Client: How can a small binder hold a surface that mixes greasy side chains with charged ones, covering the first without stranding the second away from water? My target is a TetR/AcrR family transcriptional regulator from Propionibacteriaceae, and my design is a two-helix minibinder.

Target sequence: MTTTVDGPVSRRERNKAEKQRRILAAARSLFATKPFDEVTTQEVAETADVATGTLFNYATSKAELLMWVANGFTEEVLIGRIADSVAGLTDSDAAVDHICALLEPIVEVATRRPENFAAYTRESLFGPPGPHRSEALDVLAALETRIGEILVADPHRQLRQGLTPREAGRLVWSSMCMELLGMSLGHRCTRDQRAVLRDYVDSLVHGMLVGP

Starting binder: MTLEELNEKALKILREQKDLAFKAMYILSKGGENSEEFKKVKEEFMKKHEELEEVLRQYKEKRRKR

In silico complex, binder last:
């Protein structure tokens, strides 16, 4: 973004963007190191070097801060994978590789703090309306859409009758969601989470695609 | 069981797990983490999780034998 425009509106926009950046960085750091229940909005404000009242101009609750951080991370993952071409995806194993590469950064972060993943899920489903809650639905739809695009990139293979690409992507992502929520509910997994991810994706992808 | 039947079973279990997860998150949203209802939903969720893992393991094994 070029910021060579001078004027009161342009300066105000730059100052707001800077505060947003500091608040997000503070929230990202705190949610990475502490469970959701242990993070406070005062802590975020102090870490971001903003007044608590100023913080609430950008995020109306701790849940909105968590969703803001998580949505931004997922968007960065999606943007980072745009450069990966789906051209040349010629078999189901290649699709598995690409889907695993896409999901692995998200699963890694969620696995470190399963309680934060559960809080994100709970608040996105049942929390009060808010801009980052609305954004969460769009971001998850984009993730599911991307998975679906990977699945149907090879024209020689088709999804099973009755599945759209979006629905298939949702099923793949949902299987990981159930694993991650299980961890937050006390499920102990002794296996490497990357291996778990690959096993689920491998089985579901090969089960949903038909053809040579 | 055929590969198709195993996959259909996995999808059915996954949908059931999603319903249980929804109930669990709803109960938590009302502060019911210590309720008997939450305990029962969590136990059912974990049972379905184990069932799903077993079905997917069978699918993977049967596919590799082809």
């Amino acid at each position: 973004m070029t910021t060579t425009v001078d004027g009161p509106v342009s300066r105000r926009e730059r100052n707001k963007a800077e505060k947003q950046r500091r608040i997000l960085a503070a929230a990202r750091s705190l949610f990475a190191t502490k469970p959701f229940d242990e993070v406070t909005t005062q802590e975020v404000a102090e870490t971001a070097d903003v007044a608590t009242g100023t913080l609430f101009n950008y995020a109306t609750s701790k849940a909105e801060l968590l969703m803001w951080v998580a949505n931004g991370f997922t968007e960065e993952v999606l943007i980072g994978r745009i450069a990966d071409s789906v051209a040349g995806l010629t078999d189901s194993d290649a699709a598995v590789d690409h889907i695993c590469a896409l999901l692995e950064p998200i699963v890694e972060v969620a696995t470190r703090r399963p309680e934060n993943f559960a809080a994100y899920t709970r608040e996105s489903l049942f929390g009060p309306p808010g801009p980052h809650r609305s954004e969460a639905l769009d971001v998850l739809a984009a993730l599911e859409t991307r998975i679906g695009e990977i699945l149907v990139a090879d024209p020689h293979r088709q999804l099973r009758q009755g599945l759209t690409p979006r629905e298939a992507g949702r099923l793949v992502w949902s299987s990981m969601c159930m694993e991650l929520l299980g961890m937050s509910l006390g499920h102990r997994c002794t296996r490497d989470q990357r291996a778990v991810l690959r096993d689920y994706v491998d089985s579901l992808v090969h089960g949903m695609l038909v053809g040579p | 069981m055929t590969l198709e039947e195993l996959n259909e079973k996995a999808l059915k279990i996954l949908r059931e797990q999603k319903d249980l997860a929804f109930k669990a998150m709803y109960i938590l949203s009302k502060g019911g983490e210590n309720s008997e209802e939450f305990k029962k939903v969590k136990e059912e969720f974990m049972k379905k999780h184990e069932e799903l893992e077993e079905v997917l393991r069978q699918y993977k094994e049967k596919r590799r034998k082809r």

Consultant: The site is mostly helical, with leucines, methionines and aromatic rings among acids and arginines. Every structure and binding outcome here is computed, and none is measured.

Client: Imagine phenylalanine in place of the binder's Met46, which touches the target's Gly182, Leu185 and His187. How would affinity compare?

Consultant: Predicted affinity is far higher, and this becomes the running best. The ring meets the same residues, so I infer that a flat, rigid side chain better covers the surface left open by the glycine.

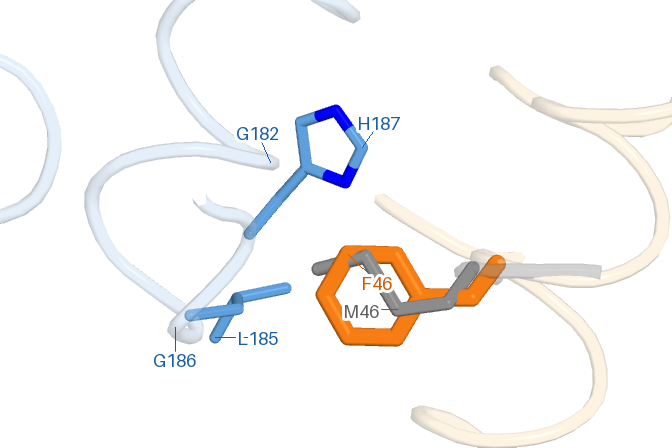
Phenylalanine in place of Met46 near target Gly182, Leu185 and His187, with the old side chain gray, the new one orange and target residues blue. Only one of the repeated predictions is pictured each time, with dashes for its possible hydrogen bonds; a bond that most other predictions lack is treated as absent in the text.

Client: Would aspartate in place of Glu53, plus arginine in place of Lys60, strengthen the grip? Glu53 hydrogen-bonds to target Tyr200 but sits near the like-charged Glu179, and Lys60 pairs with target Asp199.

Consultant: Yes, modelled binding strengthens, and both carry forward. Asp53 keeps the hydrogen bond while clearing Glu179 in this model. Arg60 lies against Asp199 and hydrogen-bonds to target Ser203. Less repulsion or the added bond could help, but their effects are not separated.

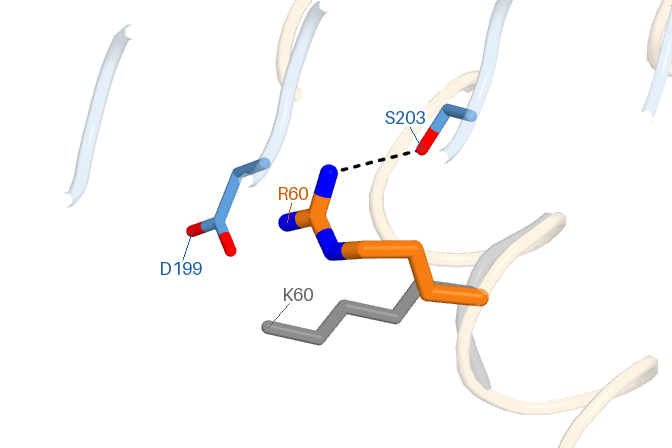
Arginine in place of Lys60, with target Asp199 and Ser203.

Client: Would tyrosine in place of Phe45 improve our hit? That ring rests on the target's Met178, Gly182 and Leu185.

Consultant: No, it is a large predicted setback, with no reliable bound arrangement. The added hydroxyl probably finds too little room, or no partner, in this nonpolar patch.

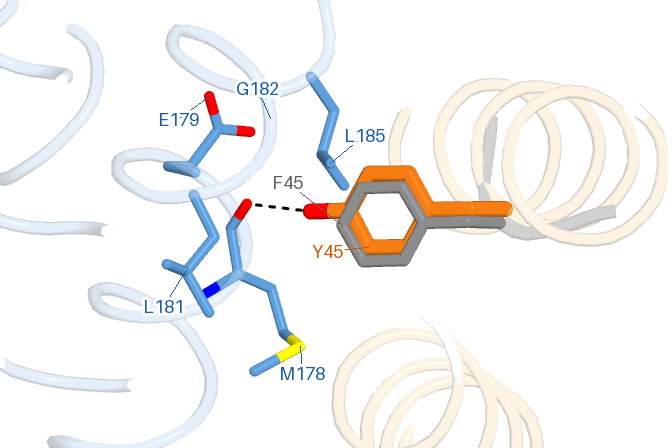
Tyrosine in place of Phe45, with target Met178, Gly182 and Leu185.

Client: How would affinity compare with tyrosine in place of Arg63, which forms a salt bridge with target Asp202 and leans on His206?

Consultant: It is expected to be far lower, and the binder's placement becomes uncertain. Tyrosine cannot supply a positive charge, which suggests that the pairing with Asp202 matters.

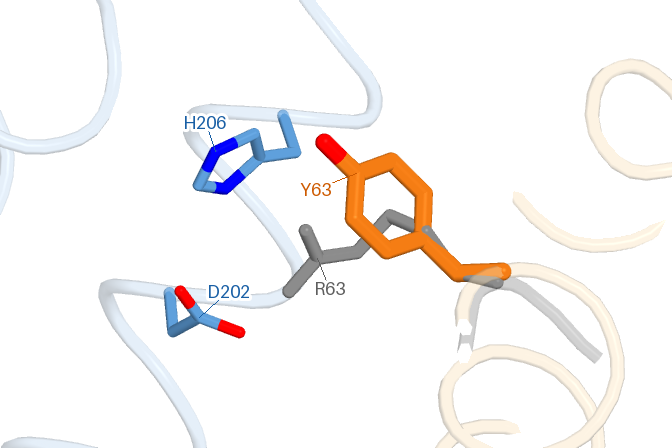
Tyrosine in place of Arg63, overlaid on the earlier design's pose, with target Asp202 and His206.

Client: Leu56 touches the target's Tyr200 and Ser203. Would phenylalanine in its place tighten the hold?

Consultant: No, predicted binding stays roughly where it was, so leucine remains. The ring also reaches target Leu204, but leucine may already cover the useful surface.

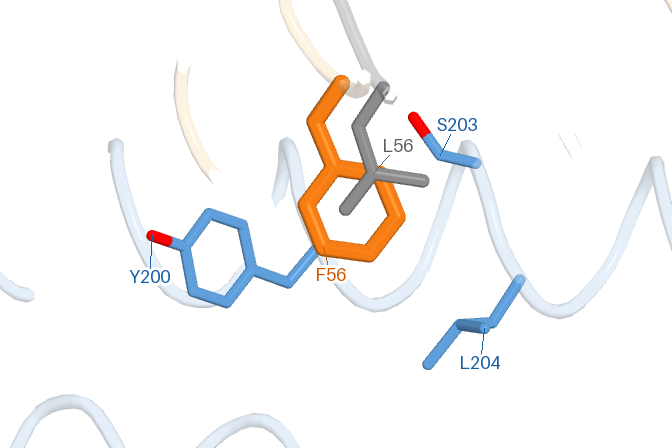
Phenylalanine in place of Leu56, with target Tyr200, Ser203 and Leu204.

Client: Would tryptophan in place of Met25, with isoleucine in place of Phe46, be an improvement? Met25 sits among the target's Thr121, Arg122, Phe126 and Leu181, while Phe46 covers Gly182, Leu185 and His187.

Consultant: No, the prediction is much worse and gives no dependable complex. Tryptophan may crowd its recess, and branched isoleucine may be a poor stand-in for a flat ring. Either could be responsible.

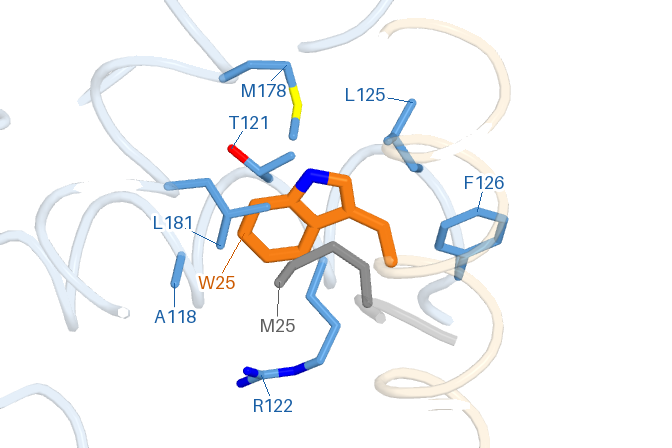
Tryptophan in place of Met25, with target Thr121, Arg122, Phe126 and Leu181.

Client: Imagine aspartate in place of Glu4 and valine in place of Asp53. Glu4 currently pairs with target Arg160, and Asp53 bonds to Tyr200. What happens to affinity?

Consultant: Computed affinity falls sharply, with no trustworthy docking. The shorter acid might miss Arg160, and valine's side chain cannot hydrogen-bond, but I cannot apportion the loss.

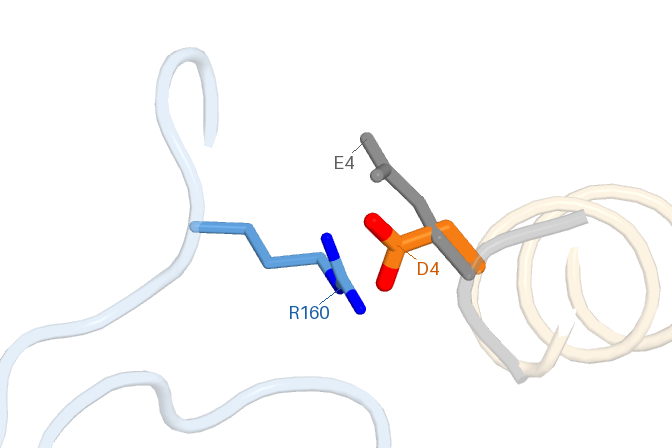
Aspartate in place of Glu4, overlaid on the earlier design's pose, with target Arg160.

Client: Would phenylalanine in place of Met25, and methionine in place of Phe46, strengthen binding? The old residues again occupy the patches around target Phe126 and Gly182, respectively.

Consultant: No, the modelled grip is far weaker. Phe25 gains target Ala118 but loses Phe126, and Met46 makes no lasting contact. Undoing the earlier gain at 46 probably contributes, so this says little about Phe25 alone.

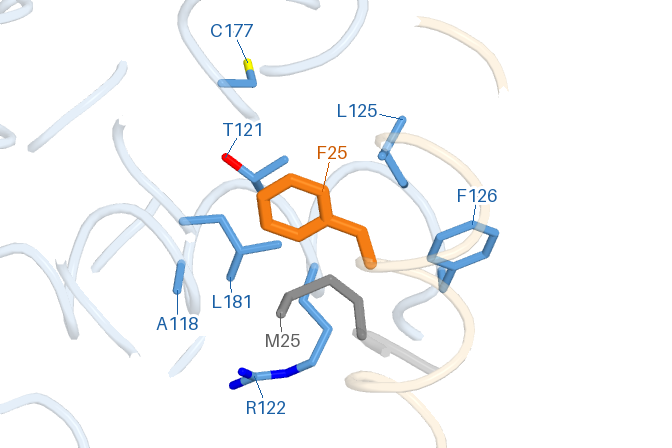
Phenylalanine in place of Met25, with target Ala118, Thr121, Arg122, Phe126 and Leu181.

Client: Asn7 touches only the target's Gly207. Would swapping the running best for a variant with phenylalanine in its place improve our hit?

Consultant: Yes, it is a predicted improvement, and Phe7 is kept. It meets the target's Arg160, Leu204, Gly207 and Met208. A nonpolar side chain likely suits this largely greasy spot better than an amide that prefers water.

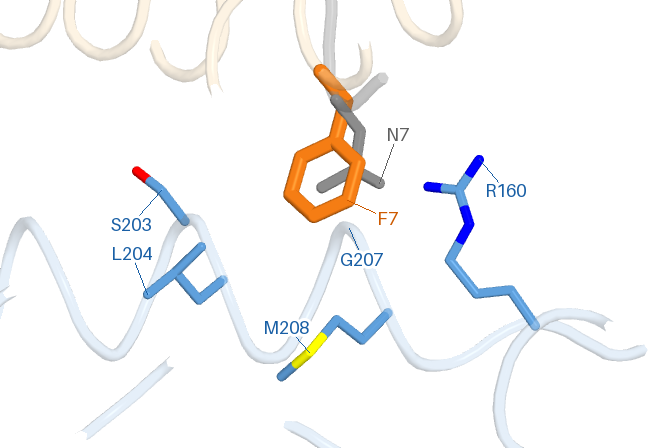
Phenylalanine in place of Asn7, with target Arg160, Leu204, Gly207 and Met208.

Client: How would affinity compare with phenylalanine in place of Glu8, which forms a salt bridge with target Arg160?

Consultant: Predicted affinity is comparable, and Glu8 stays. The ring lies against Arg160, perhaps making up for the lost charge pair.

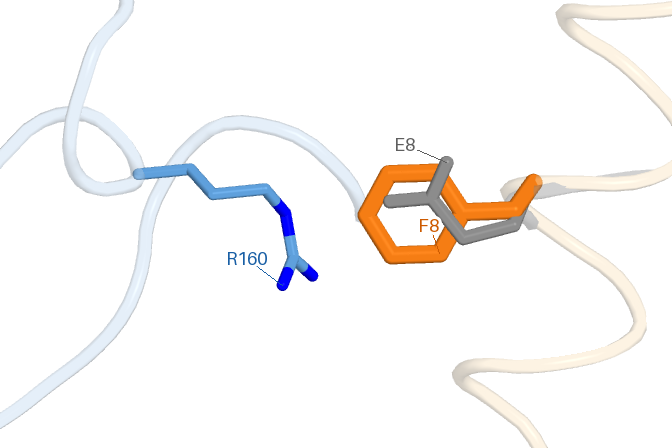
Phenylalanine in place of Glu8, with target Arg160.

Client: Would tyrosine in place of Phe7, plus leucine in place of Ser29, firm up the grip? Phe7 spans target Arg160, Leu204, Gly207 and Met208, while Ser29 touches Arg122 and Phe126.

Consultant: No, binding is expected to weaken greatly. Tyr7 loses Met208, and Leu29 meets the same partners as serine. A poorly accommodated hydroxyl or crowding at 29 could explain it, though neither is isolated.

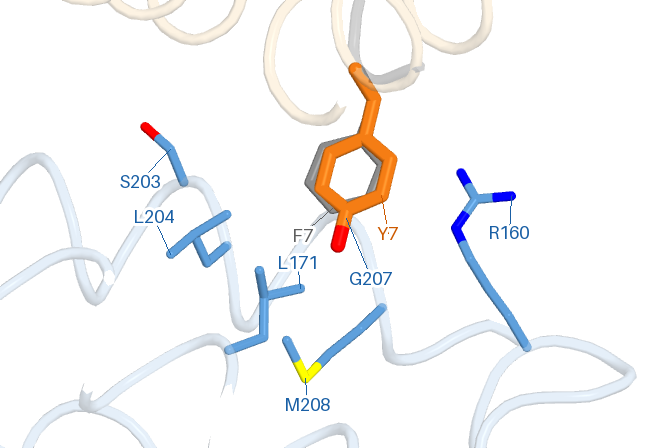
Tyrosine in place of Phe7, with target Arg160, Leu204, Gly207 and Met208.

Client: Would aspartate in place of Glu50, which has no consistent target contact, be an improvement?

Consultant: No, the prediction is a lateral change, and it is not kept. Asp50 hydrogen-bonds to target His187, while the binder's Asp53 trades Tyr200 for a salt bridge with Arg191. Gains and losses may simply cancel.

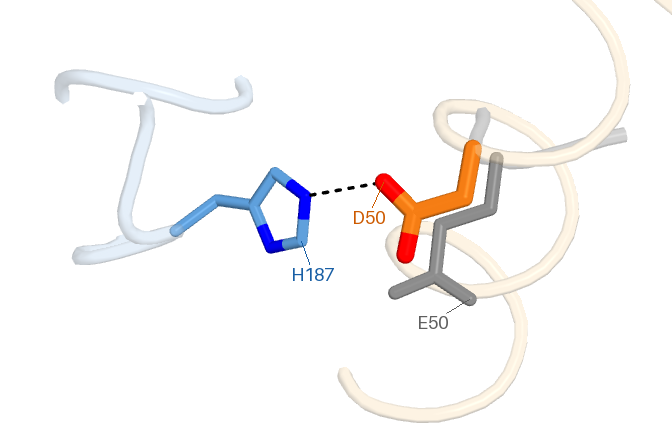
Aspartate in place of Glu50, with target His187.

Client: Imagine tyrosine in place of Leu56, which now rests against target Tyr200. Where would affinity land?

Consultant: About level in the prediction, so leucine stays. Like phenylalanine, tyrosine reaches target Ser203 and Leu204. The position appears to accept a ring without rewarding it.

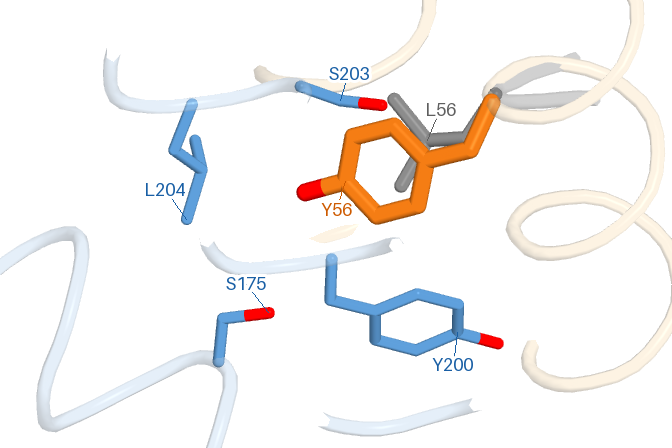
Tyrosine in place of Leu56, with target Tyr200, Ser203 and Leu204.

Client: Would histidine in place of Lys18, with threonine in place of Tyr59, strengthen binding? Lys18 lies along target Ser174 and Met178. Tyr59 touches Ser203 and hydrogen-bonds to the backbone of Gly207.

Consultant: No, modelled binding weakens. His18 only grazes lysine's partners, and Thr59 bonds to Ser203 but loses Gly207. Both replacements are shorter, so lost reach at either position is a plausible cause.

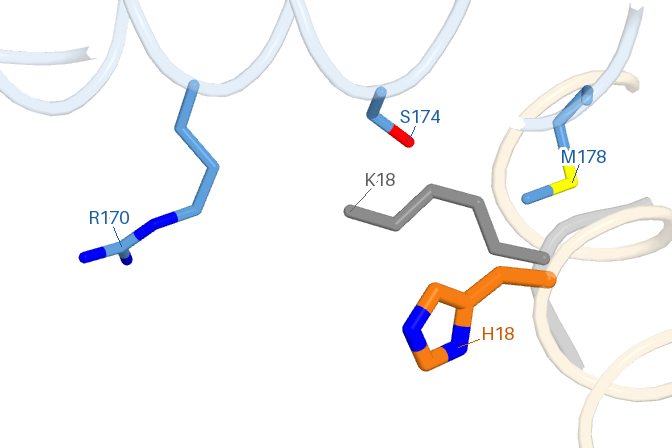
Histidine in place of Lys18, with target Arg170, Ser174 and Met178.

Client: Would valine in place of Phe7, the ring against target Arg160, Leu204, Gly207 and Met208, improve our hit?

Consultant: No, it is predicted to be a sideways move, and Phe7 remains. Valine keeps only Arg160 and Gly207, yet does about as well. Being nonpolar seems to matter more here than being large or aromatic.

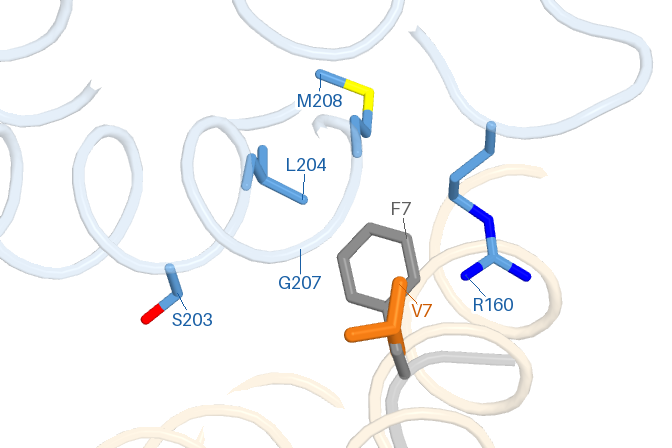
Valine in place of Phe7, with target Arg160, Leu204, Gly207 and Met208.

Client: How would affinity compare with isoleucine in place of Leu14 and phenylalanine in place of Leu52? Those leucines touch target Ser175 and Tyr200, respectively.

Consultant: Predicted affinity is higher, and both join the running best. Ile14 adds target Leu171 and Leu204, while Phe52 stays against Tyr200. Elsewhere, the binder's Asp53 pairs with Arg191. A closer nonpolar fit is plausible, but neither mutation can take the credit alone.

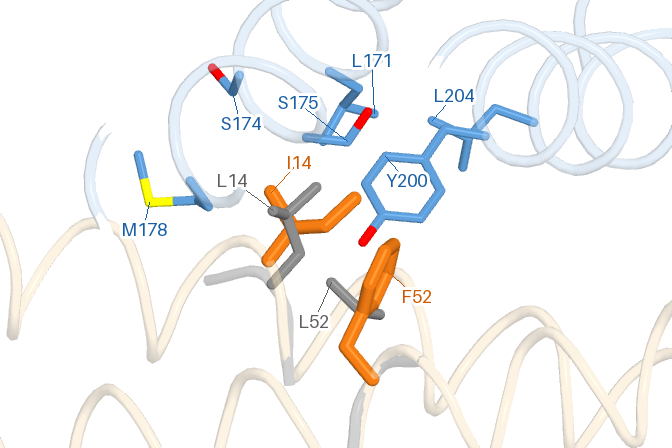
Isoleucine in place of Leu14 and phenylalanine in place of Leu52, with target Leu171, Ser175, Tyr200 and Leu204.

Client: Would methionine in place of Ala21, which touches target Met178, strengthen the grip?

Consultant: No, computed binding is roughly unchanged, so alanine stays. Met21 reaches target Leu181 and Leu185, but the binder's Met25 and Phe45 both lose Leu181. It seems to take over its neighbours' surface.

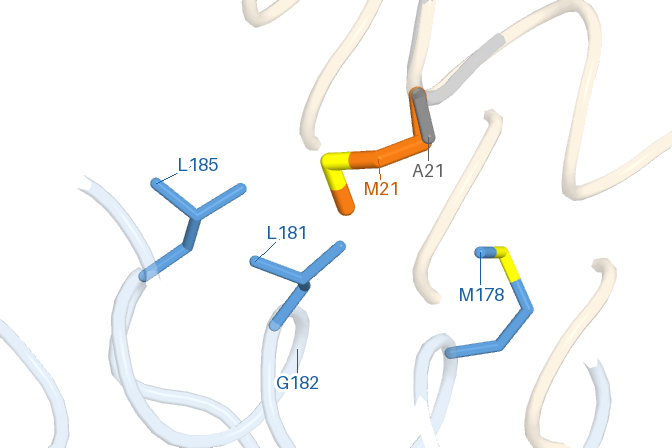
Methionine in place of Ala21, with target Met178, Leu181 and Leu185.

Client: Which design comes out best overall?

Consultant: The one carrying Phe7, Ile14, Phe46, Phe52, Asp53 and Arg60. It is predicted to bind far better than the start, with a confidently modelled interface.

Final binder: MTLEELFEKALKIIREQKDLAFKAMYILSKGGENSEEFKKVKEEFFKKHEEFDEVLRQYREKRRKR

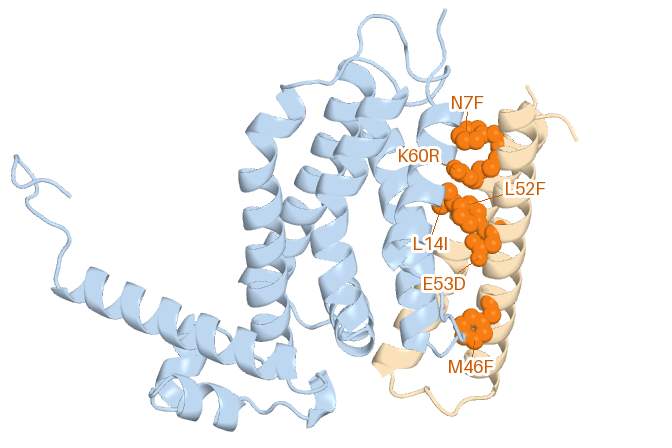
The whole final complex, with the target pale blue, the binder pale orange and side chains that differ from the start as orange spheres.

Client: What does this target want from a binder?

Consultant: The predictions favor a nonpolar centre with well-placed charges around it. The clearest preferences are phenylalanine at binder position 46, over target Gly182, Leu185 and His187, and at 45, against Met178 and Leu181. Position 7 favors a nonpolar residue near Gly207, with valine about as good as phenylalanine. Met25 lies against target Phe126, and the jointly favored Ile14 and Phe52 cover Leu171 and Tyr200.

Among polar positions, the predictions favor arginine at 63 for target Asp202. They also support, as a pair, Asp53 near Tyr200 and Arg191 and Arg60 beside Asp199.

They argue against tyrosine at 45 or 63 and methionine at 46. On weaker evidence from paired mutations, be wary of rings at 25, tyrosine at 7, leucine at 29, isoleucine at 46, valine at 53, and shorter side chains at 4, 18 or 59. Extra bulk at 8, 21 or 56 brings no predicted gain, so touching more of the target is not enough by itself.